# A minibinder on the helical face of a Sulfitobacter histidine kinase

The surface that the binder covered on its target, a histidine kinase from Sulfitobacter, was built mostly of helices. It offered many acidic side chains, interspersed with hydrophobic ones, beside a stretch of small and polar residues. The sequence used here may represent just one domain of the kinase.

Target sequence: MIDWLKINSLRDEIGKDDFPEVVEIFIEEVAEMISGLPPKGSRDTLGADLHALKGSALNLGFADFANLCQIGETRAANGDAAGIELEPILKCYEESKNAFLSGLENGKLT

Starting minibinder, 79 residues: GFFRRLYREFRELLLFLIEEYDFEDDEEEREAIESRIARAIYYFVFSELRKAGYSESFAENLASNAASNAELIVRRRAQ

The two are predicted to dock like this:
């Protein structure tokens, strides 16, 4: 679900003082991208939606969420955007976000 | 801090660049403008991160993500 080695590496690169700010920015970006998904948004841009979400997911170490975004992106590239089930993808994001924030509070970072 | 300012500047740059896209009616020109926007955002974010001393790998990763986000925002306006 969460690649804590990736997150530790990210924090070391960014610095302890700036890391919480970067986390906030990524979560805000993902929330904005999600708000534009179908049914509010069009399935015509769903491939691009999932591509952008995958990028943010990889930065946050949300490995399972990134994998689901990749699968969906590939389906959209093959012309099957209508068949993509968003509910499991969004559920995975919420679970990943909760595990991530809980892990930050419980000292998963070294 | 630095990242919040960078994020604000990225969004401001994107908003400025989208004006040209919004005023263009020709589909081929709109696609060309979209590509130019993505490249401009990429190099702005990459350059700012490198000037701040971040690694090339980190700067590339964030710049690529910002460019993808910019492309998405532009494409959603076409819908």
């Amino acid at each position: 679900m969460i690649d804590w080695l990736k997150i530790n590496s990210l924090r070391d690169e960014i610095g302890k003082d700036d890391f919480p700010e970067v986390v906030e920015i990524f979560i805000e970006e993902v929330a904005e991208m999600i708000s534009g998904l179908p049914p509010k948004g069009s399935r015509d841009t769903l491939g691009a939606d999932l591509h952008a979400l995958k990028g943010s997911a990889l930065n946050l170490g949300f490995a399972d969420f990134a994998n689901l975004c990749q699968i969906g992106e590939t389906r959209a590239a093959n012309g099957d955007a209508a068949g993509i089930e968003l509910e499991p993808i969004l559920k995975c994001y919420e679970e990943s976000k909760n595990a991530f924030l809980s892990g930050l509070e419980n000292g998963k970072l070294t | 801090g630095f990242f919040r300012r960078l994020y604000r500047e990225f969004r401001e740059l994107l908003l400025f660049l989208i004006e040209e896209y919004d005023f263009e009616d020709d589909e081929e020109e709109r696609e060309a403008i979209e590509s130019r926007i993505a490249r401009a955002i990429y190099y702005f974010v990459f350059s700012e991160l490198r000037k701040a001393g971040y690694s090339e790998s980190f700067a590339e990763n964030l710049a690529s993500n910002a460019a993808s986000n910019a492309e998405l925002i532009v494409r959603r306006r076409a819908q």

All structures and changes in binding described here came from computer prediction, and none was measured at the bench.

At the start, the binder's first helix lay against the target from Ile14 to Glu32. Its third helix ran from target Leu10 and Glu13, past Asn59 and His51, to Met33 and Asp49. Each new design was made from the best design so far and compared with it.

## 1. Ser68→Asp

Ser68→Asp left predicted binding about the same. In the binder's third helix, serine had formed a hydrogen bond with target His51. Aspartate kept that bond and also rested against the histidine, but the added contact brought no clear benefit, so serine stayed.

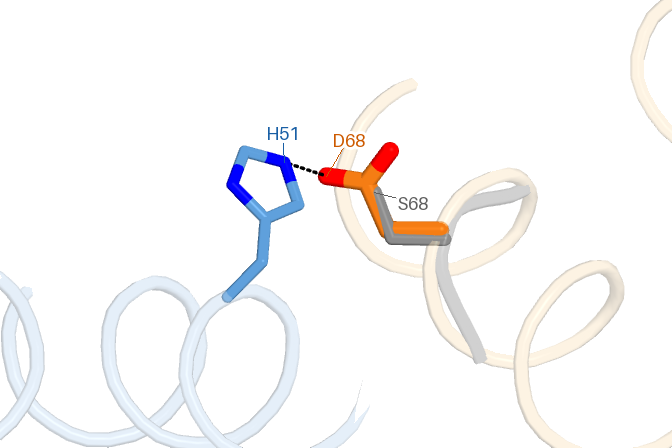
Ser68→Asp beside target His51, with the old side chain in gray, the new one in orange and the target residue in blue. Only one of the repeated predictions is pictured each time, with dashes for its possible hydrogen bonds; the discussion ignores those that don't recur across predictions.

## 2. Ser64→Thr

The predicted effect of Ser64→Thr was neutral. Neither side chain at this third-helix position made lasting contact with the target. One turn away, binder Ser68 lost its hydrogen bond to target His51, which suggested that this bond contributed little. The edit was dropped.

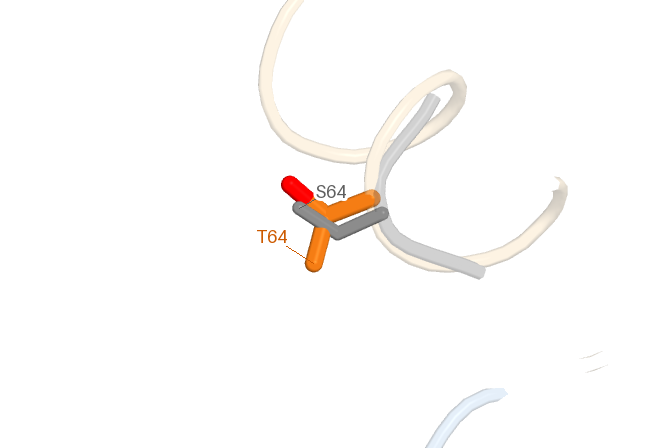
Ser64→Thr, with no target residue near enough to be drawn.

## 3. Leu15→Ala

With Leu15→Ala, the modelled interface neither improved nor deteriorated. This first-helix position had no steady contact with the target before or after the side chain was shortened. The starting binder remained the best design so far.

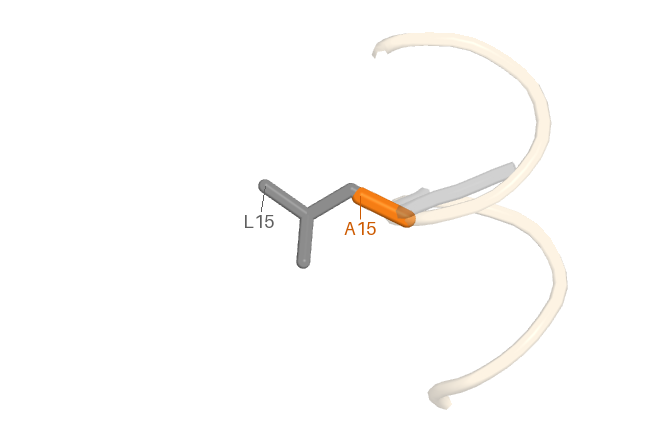
Leu15→Ala, with no target residue within drawing range.

## 4. Arg76→Ile

The design carrying Arg76→Ile was expected to be a weaker binder. Near the end of the third helix, arginine had formed a salt bridge with target Asp49 and a hydrogen bond to the backbone of target Met33, while lying against Gly36. Isoleucine, short and nonpolar, retained only the Gly36 contact.

Elsewhere, binder Tyr54 and Asn65 gained hydrogen bonds to the target's Ile14 backbone and Asn59, while binder Ser68 and Gln79 lost contacts with target His51 and Thr45. The likeliest cause of the decline was the loss of arginine's reach and charge, and arginine was retained.

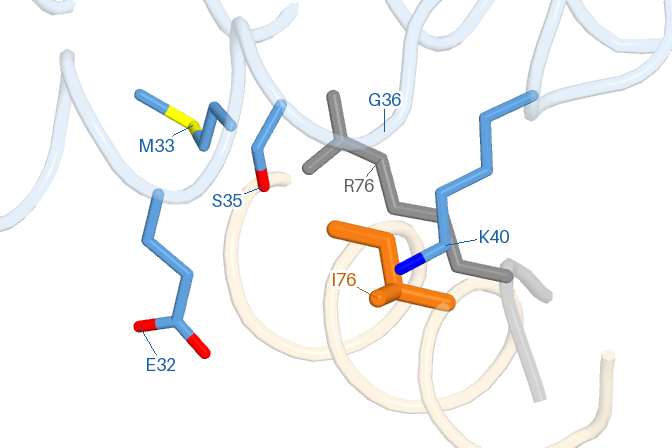
Arg76→Ile near target Glu32, Met33, Ser35, Gly36 and Lys40, with the old binder superimposed on the new pose.

## 5. Ser55→Lys

Ser55→Lys made little difference to predicted binding. In the loop before the third helix, serine had hydrogen-bonded to target Glu13 through both backbone and side chain. Lysine kept the backbone bond, lay along Glu13 and formed a salt bridge with it. Exchanging one polar interaction for another may have been an even trade, and the edit was not kept.

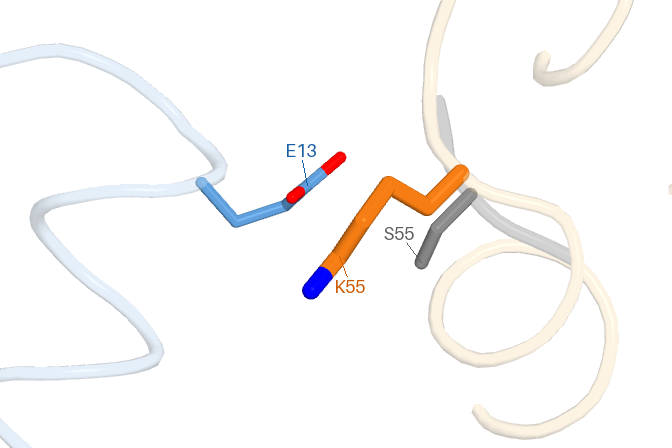
Ser55→Lys next to target Glu13.

## 6. Arg4→Ala

The modelled interface deteriorated with Arg4→Ala. From the first helix, arginine had laid its long side chain across target Glu21 and Ile25 and formed salt bridges with Glu24 and Glu28. Alanine reached only Glu21, through packing and a backbone hydrogen bond. It probably left too much of this target helix uncovered, although the edit could not distinguish lost size from lost charge. Arginine stayed.

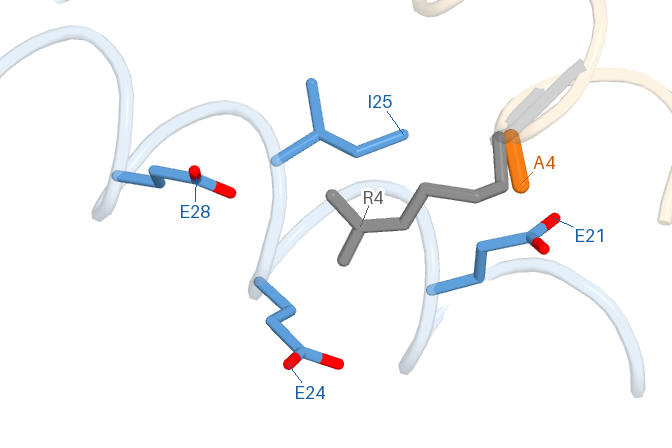
Arg4→Ala facing target Glu21, Glu24, Ile25 and Glu28.

## 7. Arg11→Ser/Phe58→Pro

Together, Arg11→Ser/Phe58→Pro had a neutral predicted effect. Serine in the first helix gave up a salt bridge with target Glu32. Early in the third helix, phenylalanine had touched target Leu10, Glu13 and Ile14, whereas proline touched only Glu13.

Binder Ser55 and Ser68 also lost hydrogen bonds, but binder Tyr54, Ser57 and Asn65 gained them, with target Asp18, Glu13 and Glu29 respectively. These gains may have offset the losses, and proline is often tolerated in a helix's first turn. Neither edit was carried forward.

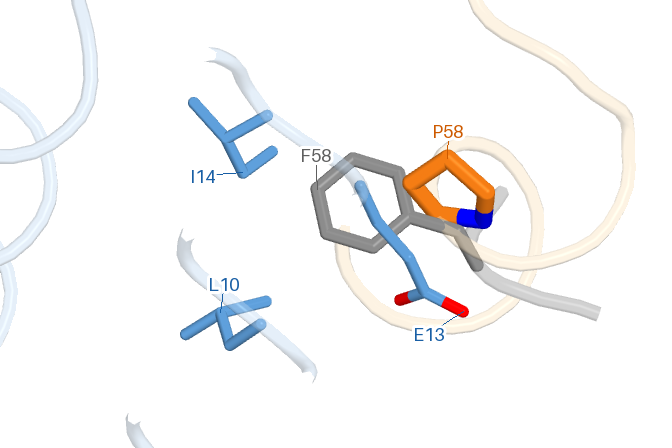
Phe58→Pro beside target Leu10, Glu13 and Ile14.

## 8. Glu34→Ile

Glu34→Ile gave a design expected to be a stronger binder. The position lay in the binder's second helix, and neither glutamate nor isoleucine made steady contact with the target, so the contacts did not explain the gain. An effect on the binder's own fold was one possibility. This became the best design so far, and Ile34 was carried forward.

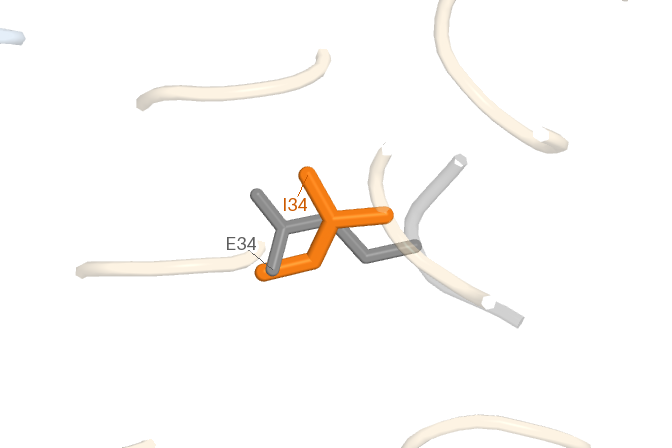
Glu34→Ile, with no target residue close enough to appear.

## 9. Tyr7→His/Leu72→Ala

With Tyr7→His/Leu72→Ala, the modelled interface improved. In the first helix, histidine did what tyrosine had done in the best design so far: its polar ring sat against target Ile25 and Glu29 and hydrogen-bonded to Glu29. In the third helix, alanine kept leucine's contacts with target Met33 and Ala48 but no longer reached Asp49.

Binder Asn65 gained a hydrogen bond to the backbone of target Ala52 and a contact with Gly55, while binder Asn69 lost its bond to target Glu29. Smaller side chains may have let the helices settle more snugly, but neither edit could be credited alone. Both were carried forward.

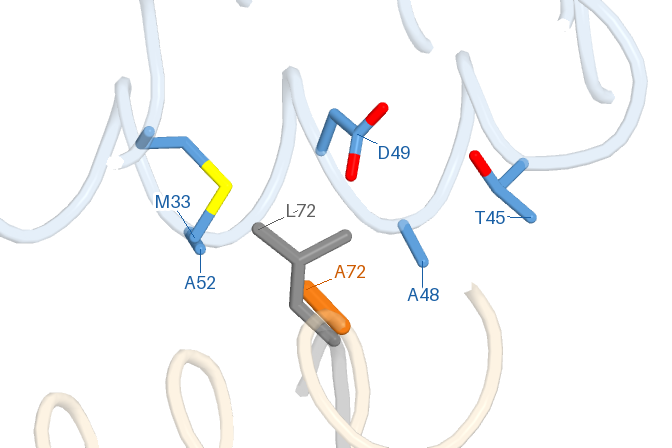
Leu72→Ala among target Met33, Thr45, Ala48, Asp49 and Ala52.

## 10. Ser68→Asp

Ser68→Asp, repeated in the new background, again had a neutral predicted effect. Aspartate preserved serine's hydrogen bond to target His51 and its contact with Ala52, and added packing against His51. Farther away, binder Tyr54 and Ser55 lost their hold on target Glu13. With no advantage to aspartate in either background, serine remained.

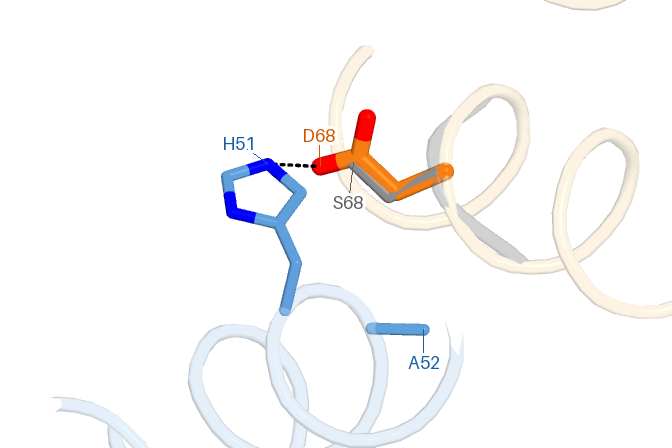
Ser68→Asp alongside target His51 and Ala52.

## 11. Arg11→Gly

The Arg11→Gly design was expected to bind about as well as the best design so far. Arginine had formed salt bridges with target Glu29 and Glu32, and glycine made no lasting contact, although binder Phe3 gained a backbone hydrogen bond to target Glu21. Salt bridges exposed to water often contribute little, which could explain this result and would also fit the serine in design 7. The edit was set aside.

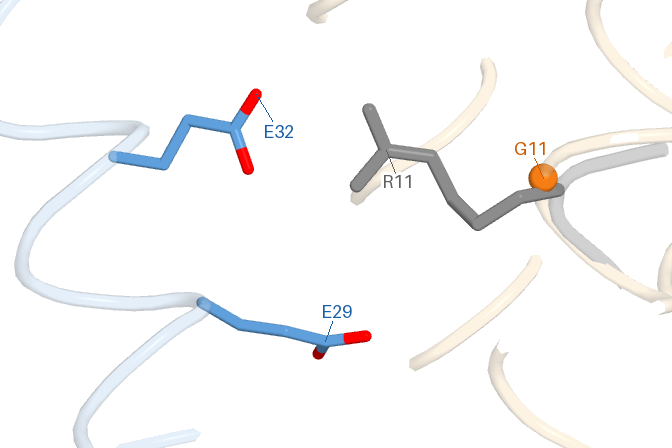
Arg11→Gly opposite target Glu29 and Glu32.

## 12. Gln79→Asn

Predicted binding held steady with Gln79→Asn. As the binder's last residue, glutamine had touched target Ser42 and Thr45 and hydrogen-bonded to Ser42. The shorter asparagine kept only the packing against Ser42. Chain ends tend to be mobile, so these contacts were perhaps worth little. Glutamine stayed.

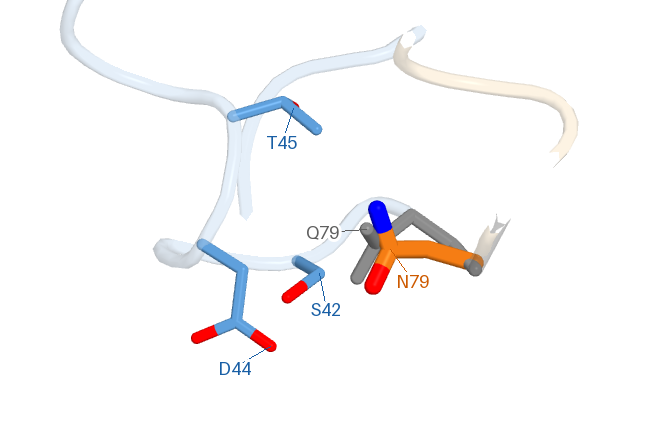
Gln79→Asn near target Ser42, Asp44 and Thr45.

## 13. Arg4→Tyr

Arg4→Tyr had no clear predicted effect and was not adopted. Tyrosine gave up the salt bridges with target Glu24 and Glu28, but it covered Glu21, Glu24 and Ile25 and hydrogen-bonded to Glu24. Its backbone, like that of binder Phe3, also gained a bond to target Glu21.

Alanine had fared worse here, yet uncharged tyrosine matched arginine. The position therefore seemed to need a large side chain with a polar tip more than a positive charge as such.

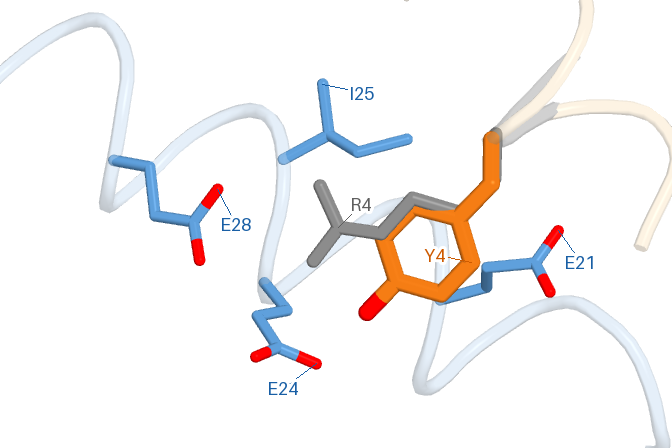
Arg4→Tyr across from target Glu21, Glu24, Ile25 and Glu28.

## 14. Phe58→Leu

The predicted effect of Phe58→Leu was positive. Leucine stayed against target Glu13 and Ile14 but lost phenylalanine's contact with Leu10. Binder Phe3 gained a backbone hydrogen bond to target Glu21, while binder Tyr54 and Ser55 let go of target Glu13.

These changes did not readily explain the gain. Leucine may have fitted the patch more comfortably than the rigid ring while still reaching target Ile14, which proline had not done. The edit was carried forward in the new best design so far.

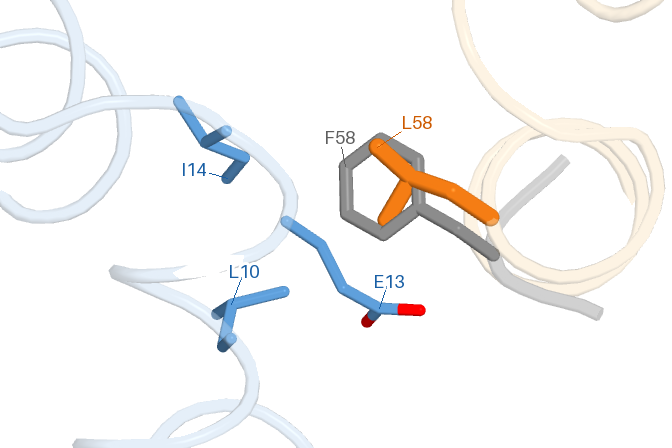
Phe58→Leu with target Leu10, Glu13 and Ile14.

## 15. Ala72→Gly

For Ala72→Gly, the predicted effect was negative. Alanine's methyl group had nestled against target Met33 and Ala48, whereas glycine merely grazed Asp49. A new contact between binder Asn69 and target Met33 did not make up the difference. Lost hydrophobic packing was a likely cause, perhaps compounded by glycine's tendency to destabilize helices. Alanine was retained.

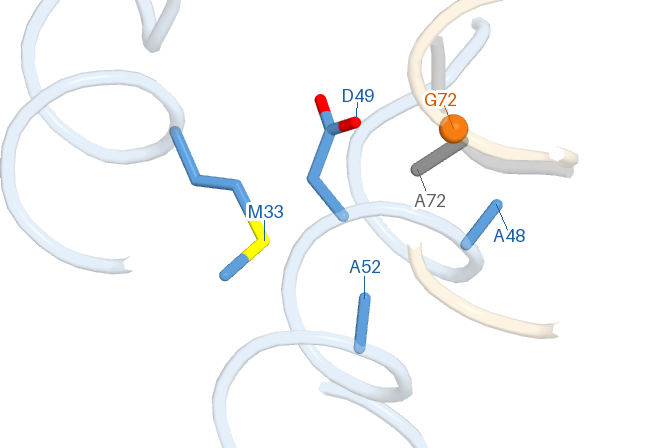
Ala72→Gly amid target Met33, Ala48, Asp49 and Ala52.

## 16. Asn65→Val/Asn69→Met

Asn65→Val/Asn69→Met left the modelled interface about as good as before. In the middle of the third helix, valine exchanged a hydrogen bond with target Ser56 for contact with Gly55. Binder Asn69 had only brushed target Glu29, Met33, Ala52 and Ser56, while methionine settled against Glu29 and Ala52. Binder Arg11 also lost its salt bridge with target Glu32. The added packing may have balanced the lost polar contacts, and neither edit was kept.

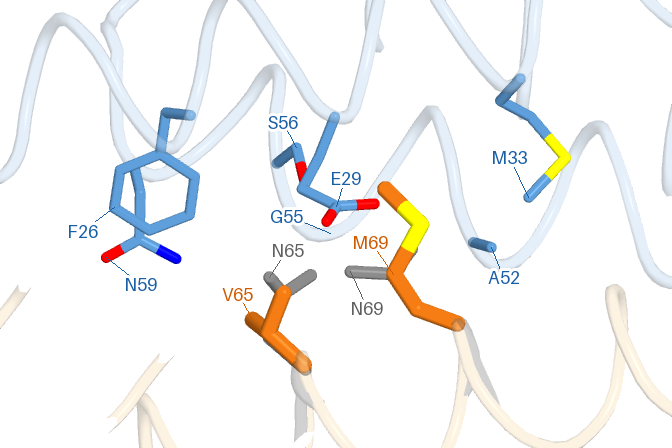
Asn65→Val/Asn69→Met facing target Phe26, Glu29, Met33, Ala52, Gly55, Ser56 and Asn59.

## The resulting binder and its interface

Design 14 was the best overall. It carried Tyr7→His/Glu34→Ile/Phe58→Leu/Leu72→Ala, had a confidently modelled interface, and was expected to be a far stronger binder than the starting design.

Final sequence: GFFRRLHREFRELLLFLIEEYDFEDDEEEREAIISRIARAIYYFVFSELRKAGYSESLAENLASNAASNAEAIVRRRAQ

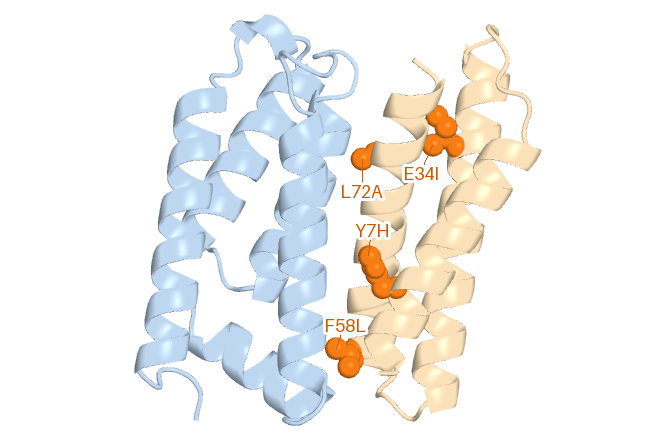
The whole final complex, with the target in pale blue, the binder in pale orange and side chains that differ from the start as orange spheres.

The predictions favored a binder that held this surface with its first and third helices. Binder position 4 needed a large side chain with a polar end, arginine or tyrosine, to cover target Ile25 and the neighboring glutamates. Position 76 favored arginine over isoleucine, apparently because it reached target Asp49 and the Met33 backbone.

Modest size suited the hydrophobic contacts. Leucine did best at binder position 58, against target Glu13 and Ile14. Alanine served at 72, against target Met33 and Ala48, although its gain over leucine came jointly with binder His7, a polar ring facing target Ile25 and Glu29. Away from the interface, isoleucine was favored over glutamate at binder position 34. Binder Phe3, Asn61 and Leu62 also met the target, but were never varied.

The edits to avoid, according to the predictions, were alanine at binder position 4, isoleucine at 76 and glycine at 72. Adding charge at 55 or 68, or removing it at 11, changed little, so a salt bridge to this acidic surface was not by itself a sign of stronger predicted binding.